The target is a DUF2917 domain-containing protein from Geobacteraceae.

Target sequence: MEIGLDNGAVLGIDGRGQGFVLRCLAGCLWVTRGDGRDYFIKAGKTMEFGRSDSVVVEAWGEARVLFVTPVGKEREGIVAPAWHLVSTP

Starting antibody Fv, numbered sequentially along each chain: VH: EVQLVESGGGLVQPGGSLRLSCAASGFPIYIRKINWVRQAPGKGLEWVSYISHVEGKTYYADSVKGRFTISRDNAKNSLYLQMNSLRAEDTAVYYCARPSPEITEGTGHIYLGYWGQGTLVTVSS VL: DIVMTQSPLSLPVTPGEPASISCRSSQSLLDSDGNNLLDWYLQKPGQSPQLLIYLVSNRYSGVPDRFSGSGSGTDFTLKISRVEAEDVGVYYCMQSLELYTFGQGTRLEIK

Here is the predicted structure of the unmutated complex.
Amino acid sequence: MEIGLDNGAVLGIDGRGQGFVLRCLAGCLWVTRGDGRDYFIKAGKTMEFGRSDSVVVEAWGEARVLFVTPVGKEREGIVAPAWHLVSTP
Amino acid sequence: EVQLVESGGGLVQPGGSLRLSCAASGFPIYIRKINWVRQAPGKGLEWVSYISHVEGKTYYADSVKGRFTISRDNAKNSLYLQMNSLRAEDTAVYYCARPSPEITEGTGHIYLGYWGQGTLVTVSS
Amino acid sequence: DIVMTQSPLSLPVTPGEPASISCRSSQSLLDSDGNNLLDWYLQKPGQSPQLLIYLVSNRYSGVPDRFSGSGSGTDFTLKISRVEAEDVGVYYCMQSLELYTFGQGTRLEIK
């Protein structure tokens, strides 16, 4: 649910299924989702991703990241996206 | 370290085809949008195309839509540009380029920080 | 697509004199955070482009303070207070709000 990332660590997140919400608890995140745009999520901010988004997150500074249940999906209680560590610094 | 190496350039006649390659090392190619940017001799830089993810969306400059196709092979960690119906105005050095972030005092910004050496495509009779 | 227009396209300068390069975008480059997504690159002869100024006015690491950038919205300017021989090359503005678009380039030459 909560993931700690060293500076420069990269996660791949597959939004297949139900989508997810990403909250940055500390640090800053450089995020791409397959739409050709770059996003930065600062500490205290969130971003929602759809089930078809292919998400890559890179930590800038030591970061903490929380997956949050999308609005309207609380019924199942657990909506963790598939994720994997792509690289570490 | 991040490296990008282009290859496949050469001389081709108008209406011909050519396939460019960009071999990436130091990162899995699918995690970043990788761009093709070209520069005609004595002319400026022109963004050509990028691909945004493994199965992903592709984007093209209007000048090459319908003629050029960007693709990627994750197993070979390589990016490709298939160029068809080539014209004299496609003559250029073709670069692949990868974004880098610059974050200073909480401000994040993306610039094209990694470039290959380029490969020359000449379209001439 | 956003069109980037530079002027002049050719800029012969005597060493020690100032230089100024204009860049205009077809639409505002201001993002939702209040930043103008406009960068300047320098391509020296025989080299790939290198970042010079980012977000209008911030000098990239190692860039001399004789380089400065200004502007907002659709109009931007790069200035060199005293041109040196090492400054020769082609200067590009680039927008990154929607995809990437370069200006045509300004060739700075010593006359």

Every structure and effect described here comes from computation, and no outcome has been measured in an assay.

Heavy P28Y is predicted to be harmless, with no clear gain over the starting design. In CDR-H1, Pro28 rests against target Val86, while the larger tyrosine also reaches Ser87 and Pro89 of the same loop. The added reach alone appears to matter little, and the start remains the incumbent.

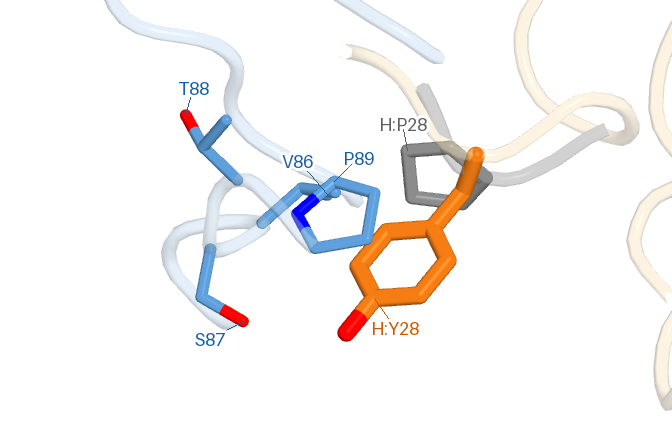
Heavy P28Y beside target Val86, Ser87 and Pro89, with the old side chain gray, the new one orange and target residues blue. In every panel, a dashed line is a polar contact in that particular model; the discussion ignores those that don't recur across predictions.

Heavy K33Q+P101E is computed to be unfavorable. In the incumbent, Lys33 of CDR-H1 forms a salt bridge with target Asp38 and a hydrogen bond to the Gly36 backbone, while Pro101 of CDR-H3 lies against target Trp30 and Trp60. The variant cannot be placed reliably. Either losing the positive charge or bringing a carboxylate to aromatic rings could be responsible.

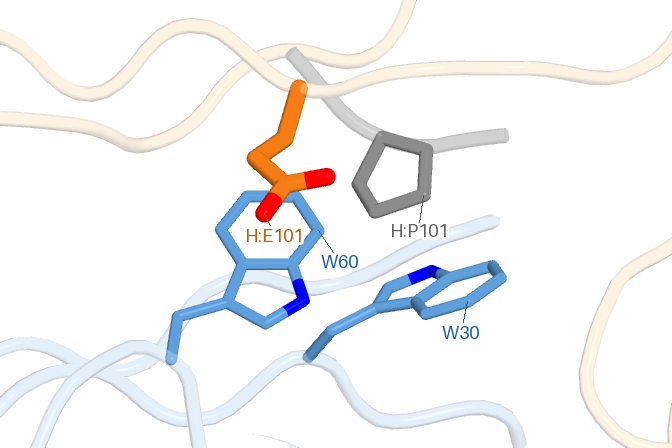
Heavy P101E with target Trp30 and Trp60.

With heavy P28L+R32L, predicted affinity decreases, and the binding mode becomes uncertain. Pro28 contacts target Val86, and Arg32, also in CDR-H1, lies on target Trp30 while pairing with Glu58. Leucine cannot make that salt bridge, a plausible cost, although the two substitutions are not separated.

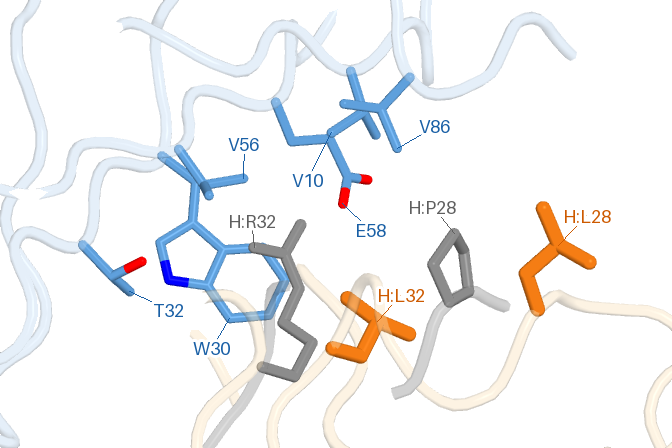
Heavy P28L+R32L with target Trp30, Glu58 and Val86.

The predicted effect of heavy G108V+I110F is negative. Within CDR-H3, Gly108 only grazes target Phe40, whereas Ile110 fits against target Trp30, Asp38 and Phe40. No dependable complex emerges for the variant. Both substitutions add bulk near Phe40, so crowding is a possible cause.

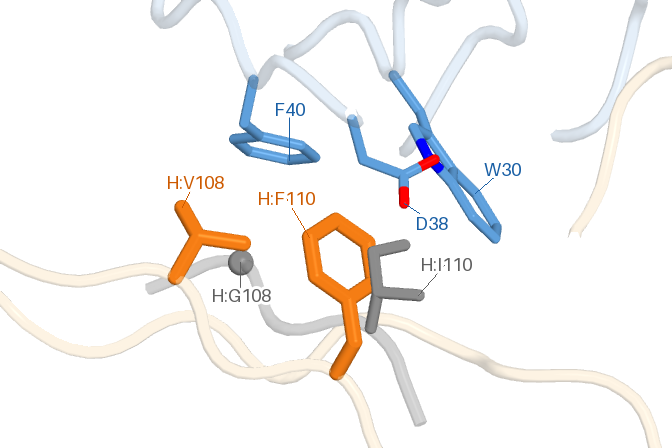
Heavy G108V+I110F with target Trp30, Asp38 and Phe40.

Heavy I31Y is less likely to bind, by the model. Ile31 of CDR-H1 sits against target Val56 and Val86, a good match of aliphatic side chains. The tyrosine variant has no trustworthy pose, perhaps because its long, rigid side chain does not fit there.

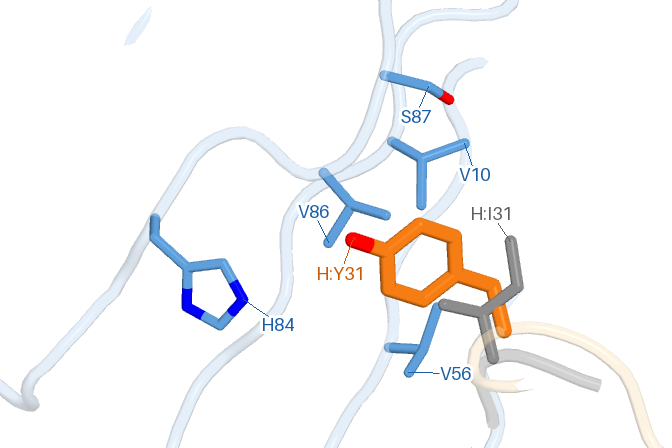
Heavy I31Y, superimposed on the earlier design's pose, with target Val56 and Val86.

Heavy P28Y+I103W is computed to be favorable and becomes the incumbent. Tyr28 again spans target Val86, Ser87 and Pro89. In CDR-H3, Trp103 keeps the isoleucine's partners, target Cys28, Phe40 and Trp60, while heavy Ile31 loses touch with target Val56. Since P28Y alone is neutral, the gain probably comes from the tryptophan, alone or in concert with Tyr28. Its broad indole may cover this aromatic patch more fully.

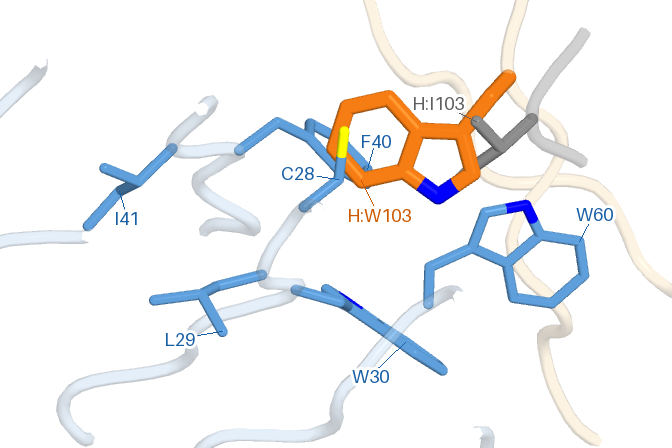
Heavy I103W with target Cys28, Phe40 and Trp60.

Heavy V54G is predicted to be helpful and is carried forward. The CDR-H2 valine presses against target Ser54, which glycine scarcely reaches. Elsewhere, heavy Ser52 gains a hydrogen bond to the backbone of target Gly34, and heavy Ile31 recovers target Val56. Removing the branched side chain may let the loop settle closer to the target.

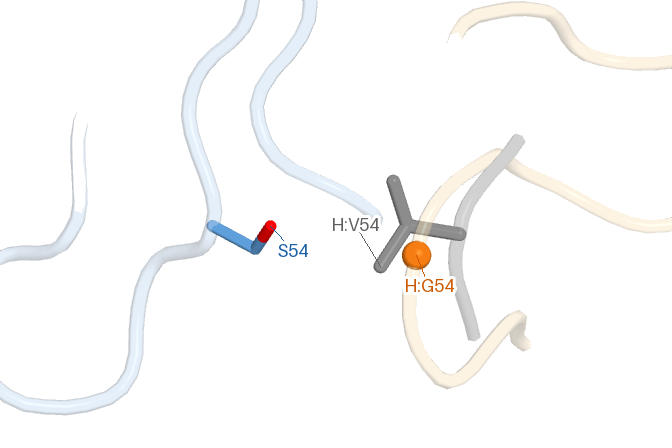
Heavy V54G with target Ser54.

For heavy P99S, predicted affinity decreases sharply. Pro99 of CDR-H3 lies against the ring of target Trp30, and with serine the complex is no longer modelled with confidence. Proline offers both a nonpolar face and a constrained backbone, and losing either might explain the drop.

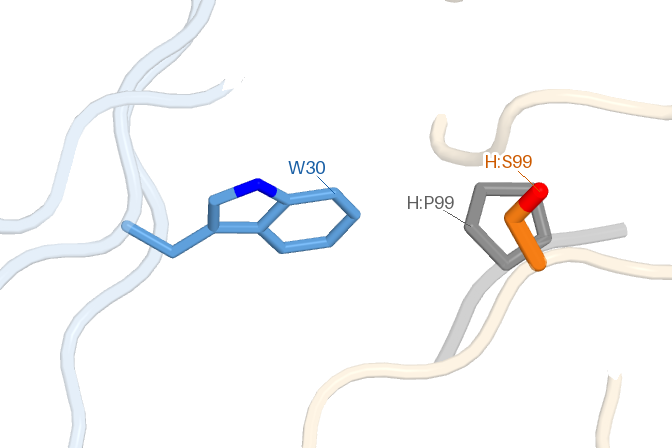
Heavy P99S with target Trp30.

Heavy Y30D+G108S is computed to be strongly unfavorable, and its pose is unresolved. Tyr30 of CDR-H1 only brushes target His84 and Val86, as Gly108 does target Phe40, so these contacts do not explain the size of the loss. Loop shape may be involved. Both designs that replace Gly108 fare worse, but each carries a second substitution.

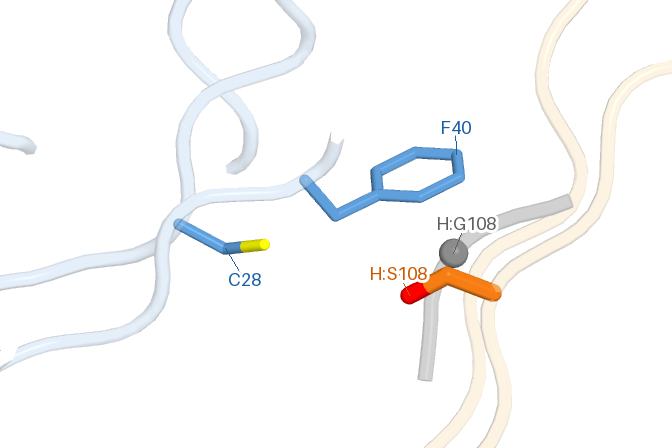
Heavy G108S with target Cys28 and Phe40.

With heavy I110T, predicted affinity increases, and this design takes over as the incumbent. Threonine retains the isoleucine's contacts with target Trp30, Asp38 and Phe40 and adds a hydrogen bond to Asp38. A small, branched side chain with a hydroxyl seems well suited to a site where aromatic rings adjoin a carboxylate.

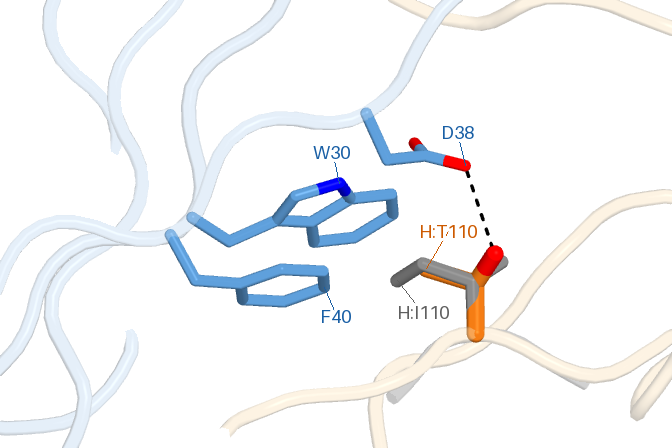
Heavy I110T with target Trp30, Asp38 and Phe40.

The predicted effect of heavy G26S+Y59E is positive, and both substitutions are retained. Ser26 of CDR-H1, like the glycine, makes only marginal contact with target Thr88 and Pro89. In CDR-H2, Tyr59 hydrogen-bonds to the backbone of target Asp35, whereas Glu59 has no stable target partner. Heavy Lys57 now bonds to that backbone and lies against Asp35. Placing a lysine by this acidic residue may help, but neither substitution can be credited individually.

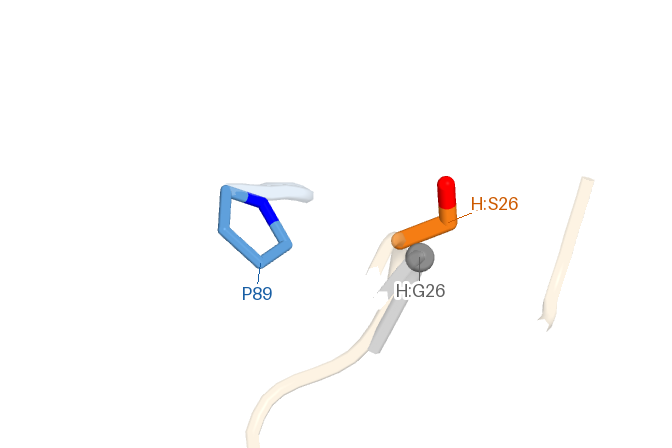
Heavy G26S with target Pro89.

Heavy Y28L+T110V is predicted to be harmful. Leu28 keeps target Pro89 but gives up Val86 and Ser87. Val110 packs much as threonine does but cannot hydrogen-bond to target Asp38, which gains a salt bridge from heavy Lys33. The loss is consistent with a preference for the hydroxyl, though reduced coverage at position 28 may also contribute.

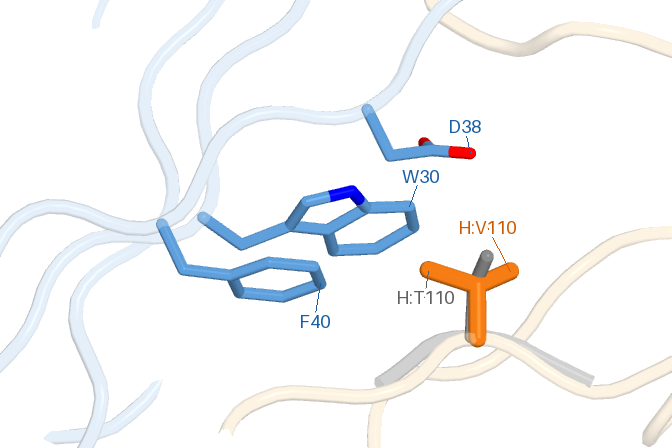
Heavy T110V with target Trp30, Asp38 and Phe40.

Heavy F27L is less likely to bind than the incumbent, by the model. Either side chain at this CDR-H1 position only skims target Pro89, so the effect is probably indirect. Heavy Arg32 gains hydrogen bonds to target Thr32 and the Trp30 backbone, while heavy Trp103 loses its contact with Trp30. The phenylalanine may support a loop arrangement that favors this aromatic packing.

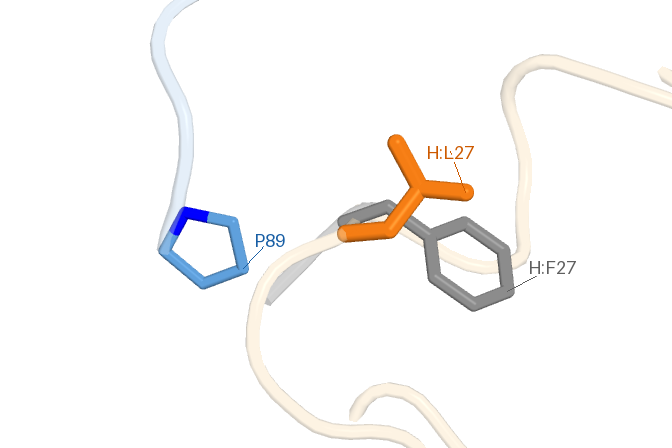
Heavy F27L with target Pro89.

Predicted affinity decreases with heavy Y28T+H53Q. Thr28 exchanges packing along target Val86, Ser87 and Pro89 for a hydrogen bond to the Ser87 backbone. In CDR-H2, Gln53 keeps the histidine's hydrogen bonds to target Thr32 and the Ser54 backbone, adds one to the Thr32 backbone, and still contacts Arg33, Gly34 and Val56, but no longer packs against Ser54. Heavy Lys57 trades its bond to target Asp35 for a main-chain bond with Gly34. The new hydrogen bonds apparently do not offset what the two substitutions give up.

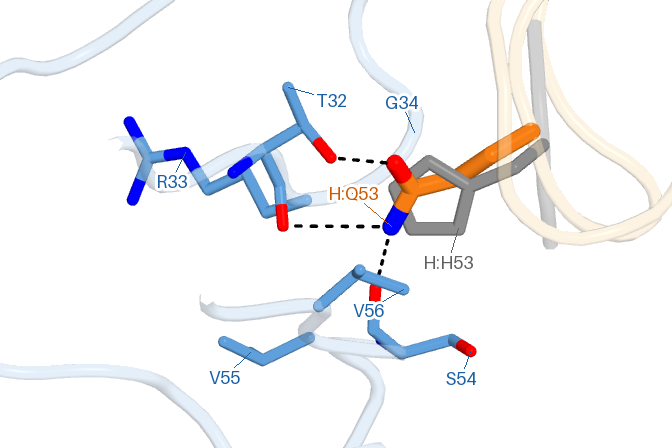
Heavy H53Q with target Thr32, Arg33, Gly34, Ser54 and Val56.

Heavy T110Q is computed to be highly unfavorable. Thr110 nestles against target Trp30 and Phe40 while bonding to Asp38, and the glutamine variant yields no reliable pose. Polarity alone is evidently insufficient. Since isoleucine, valine and threonine all give a defined complex, the site probably needs a compact, beta-branched shape.

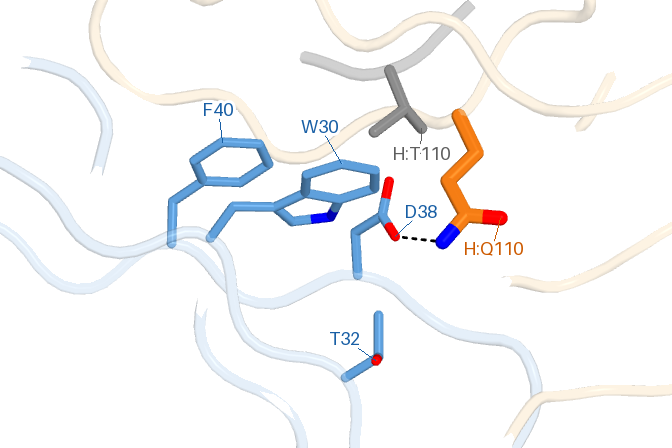
Heavy T110Q with target Trp30, Asp38 and Phe40.

Heavy R32L+S52Y is far less likely to bind, by the model, and its placement is uncertain. Leucine again removes the arginine that lies on target Trp30 and pairs with Glu58. Ser52 of CDR-H2 sits against target Gly34 and bonds to its backbone, a close approach that tyrosine may obstruct. Neither substitution is tested alone.

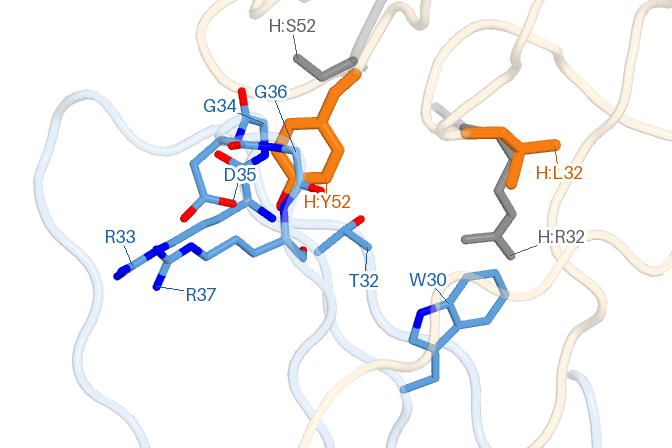
Heavy R32L+S52Y, superimposed on the earlier design's pose, with target Trp30 and Gly34.

The best design overall carries heavy G26S+P28Y+V54G+Y59E+I103W+I110T, with the light chain unchanged. Its interface is modelled with confidence, and it is predicted to be far more favorable than the start.

Final sequence: VH: EVQLVESGGGLVQPGGSLRLSCAASSFYIYIRKINWVRQAPGKGLEWVSYISHGEGKTEYADSVKGRFTISRDNAKNSLYLQMNSLRAEDTAVYYCARPSPEWTEGTGHTYLGYWGQGTLVTVSS VL: DIVMTQSPLSLPVTPGEPASISCRSSQSLLDSDGNNLLDWYLQKPGQSPQLLIYLVSNRYSGVPDRFSGSGSGTDFTLKISRVEAEDVGVYYCMQSLELYTFGQGTRLEIK

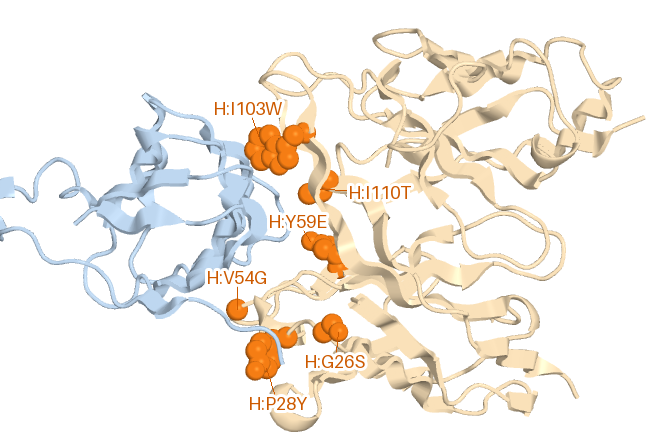
The final complex, with the target pale blue, the binder pale orange and side chains that differ from the start as orange spheres.

The predictions favor a heavy chain that covers target Trp30, Phe40 and Trp60 with rings: prolines at heavy 99 and 101 and a tryptophan at 103. Heavy 110 is best served by threonine, which fits against the aromatic residues and bonds to target Asp38. In CDR-H1, the favored design has a compact aliphatic residue at 31 for target Val56 and Val86, Arg32 for target Trp30 and Glu58, and Tyr28 along the Val86 to Pro89 loop, although that tyrosine offers no clear gain alone. The target loop from Arg33 to Gly36 is met by small residues at heavy 52 and 54, His53, and backbone hydrogen bonds from heavy Lys33, Ser52 and Lys57.

The single substitutions computed to be unfavorable are tyrosine at heavy 31, serine at 99, glutamine at 110 and leucine at 27. The predictions also caution against replacing heavy Arg32, Lys33 or Gly108, or enlarging Ser52, although that evidence comes only from paired substitutions.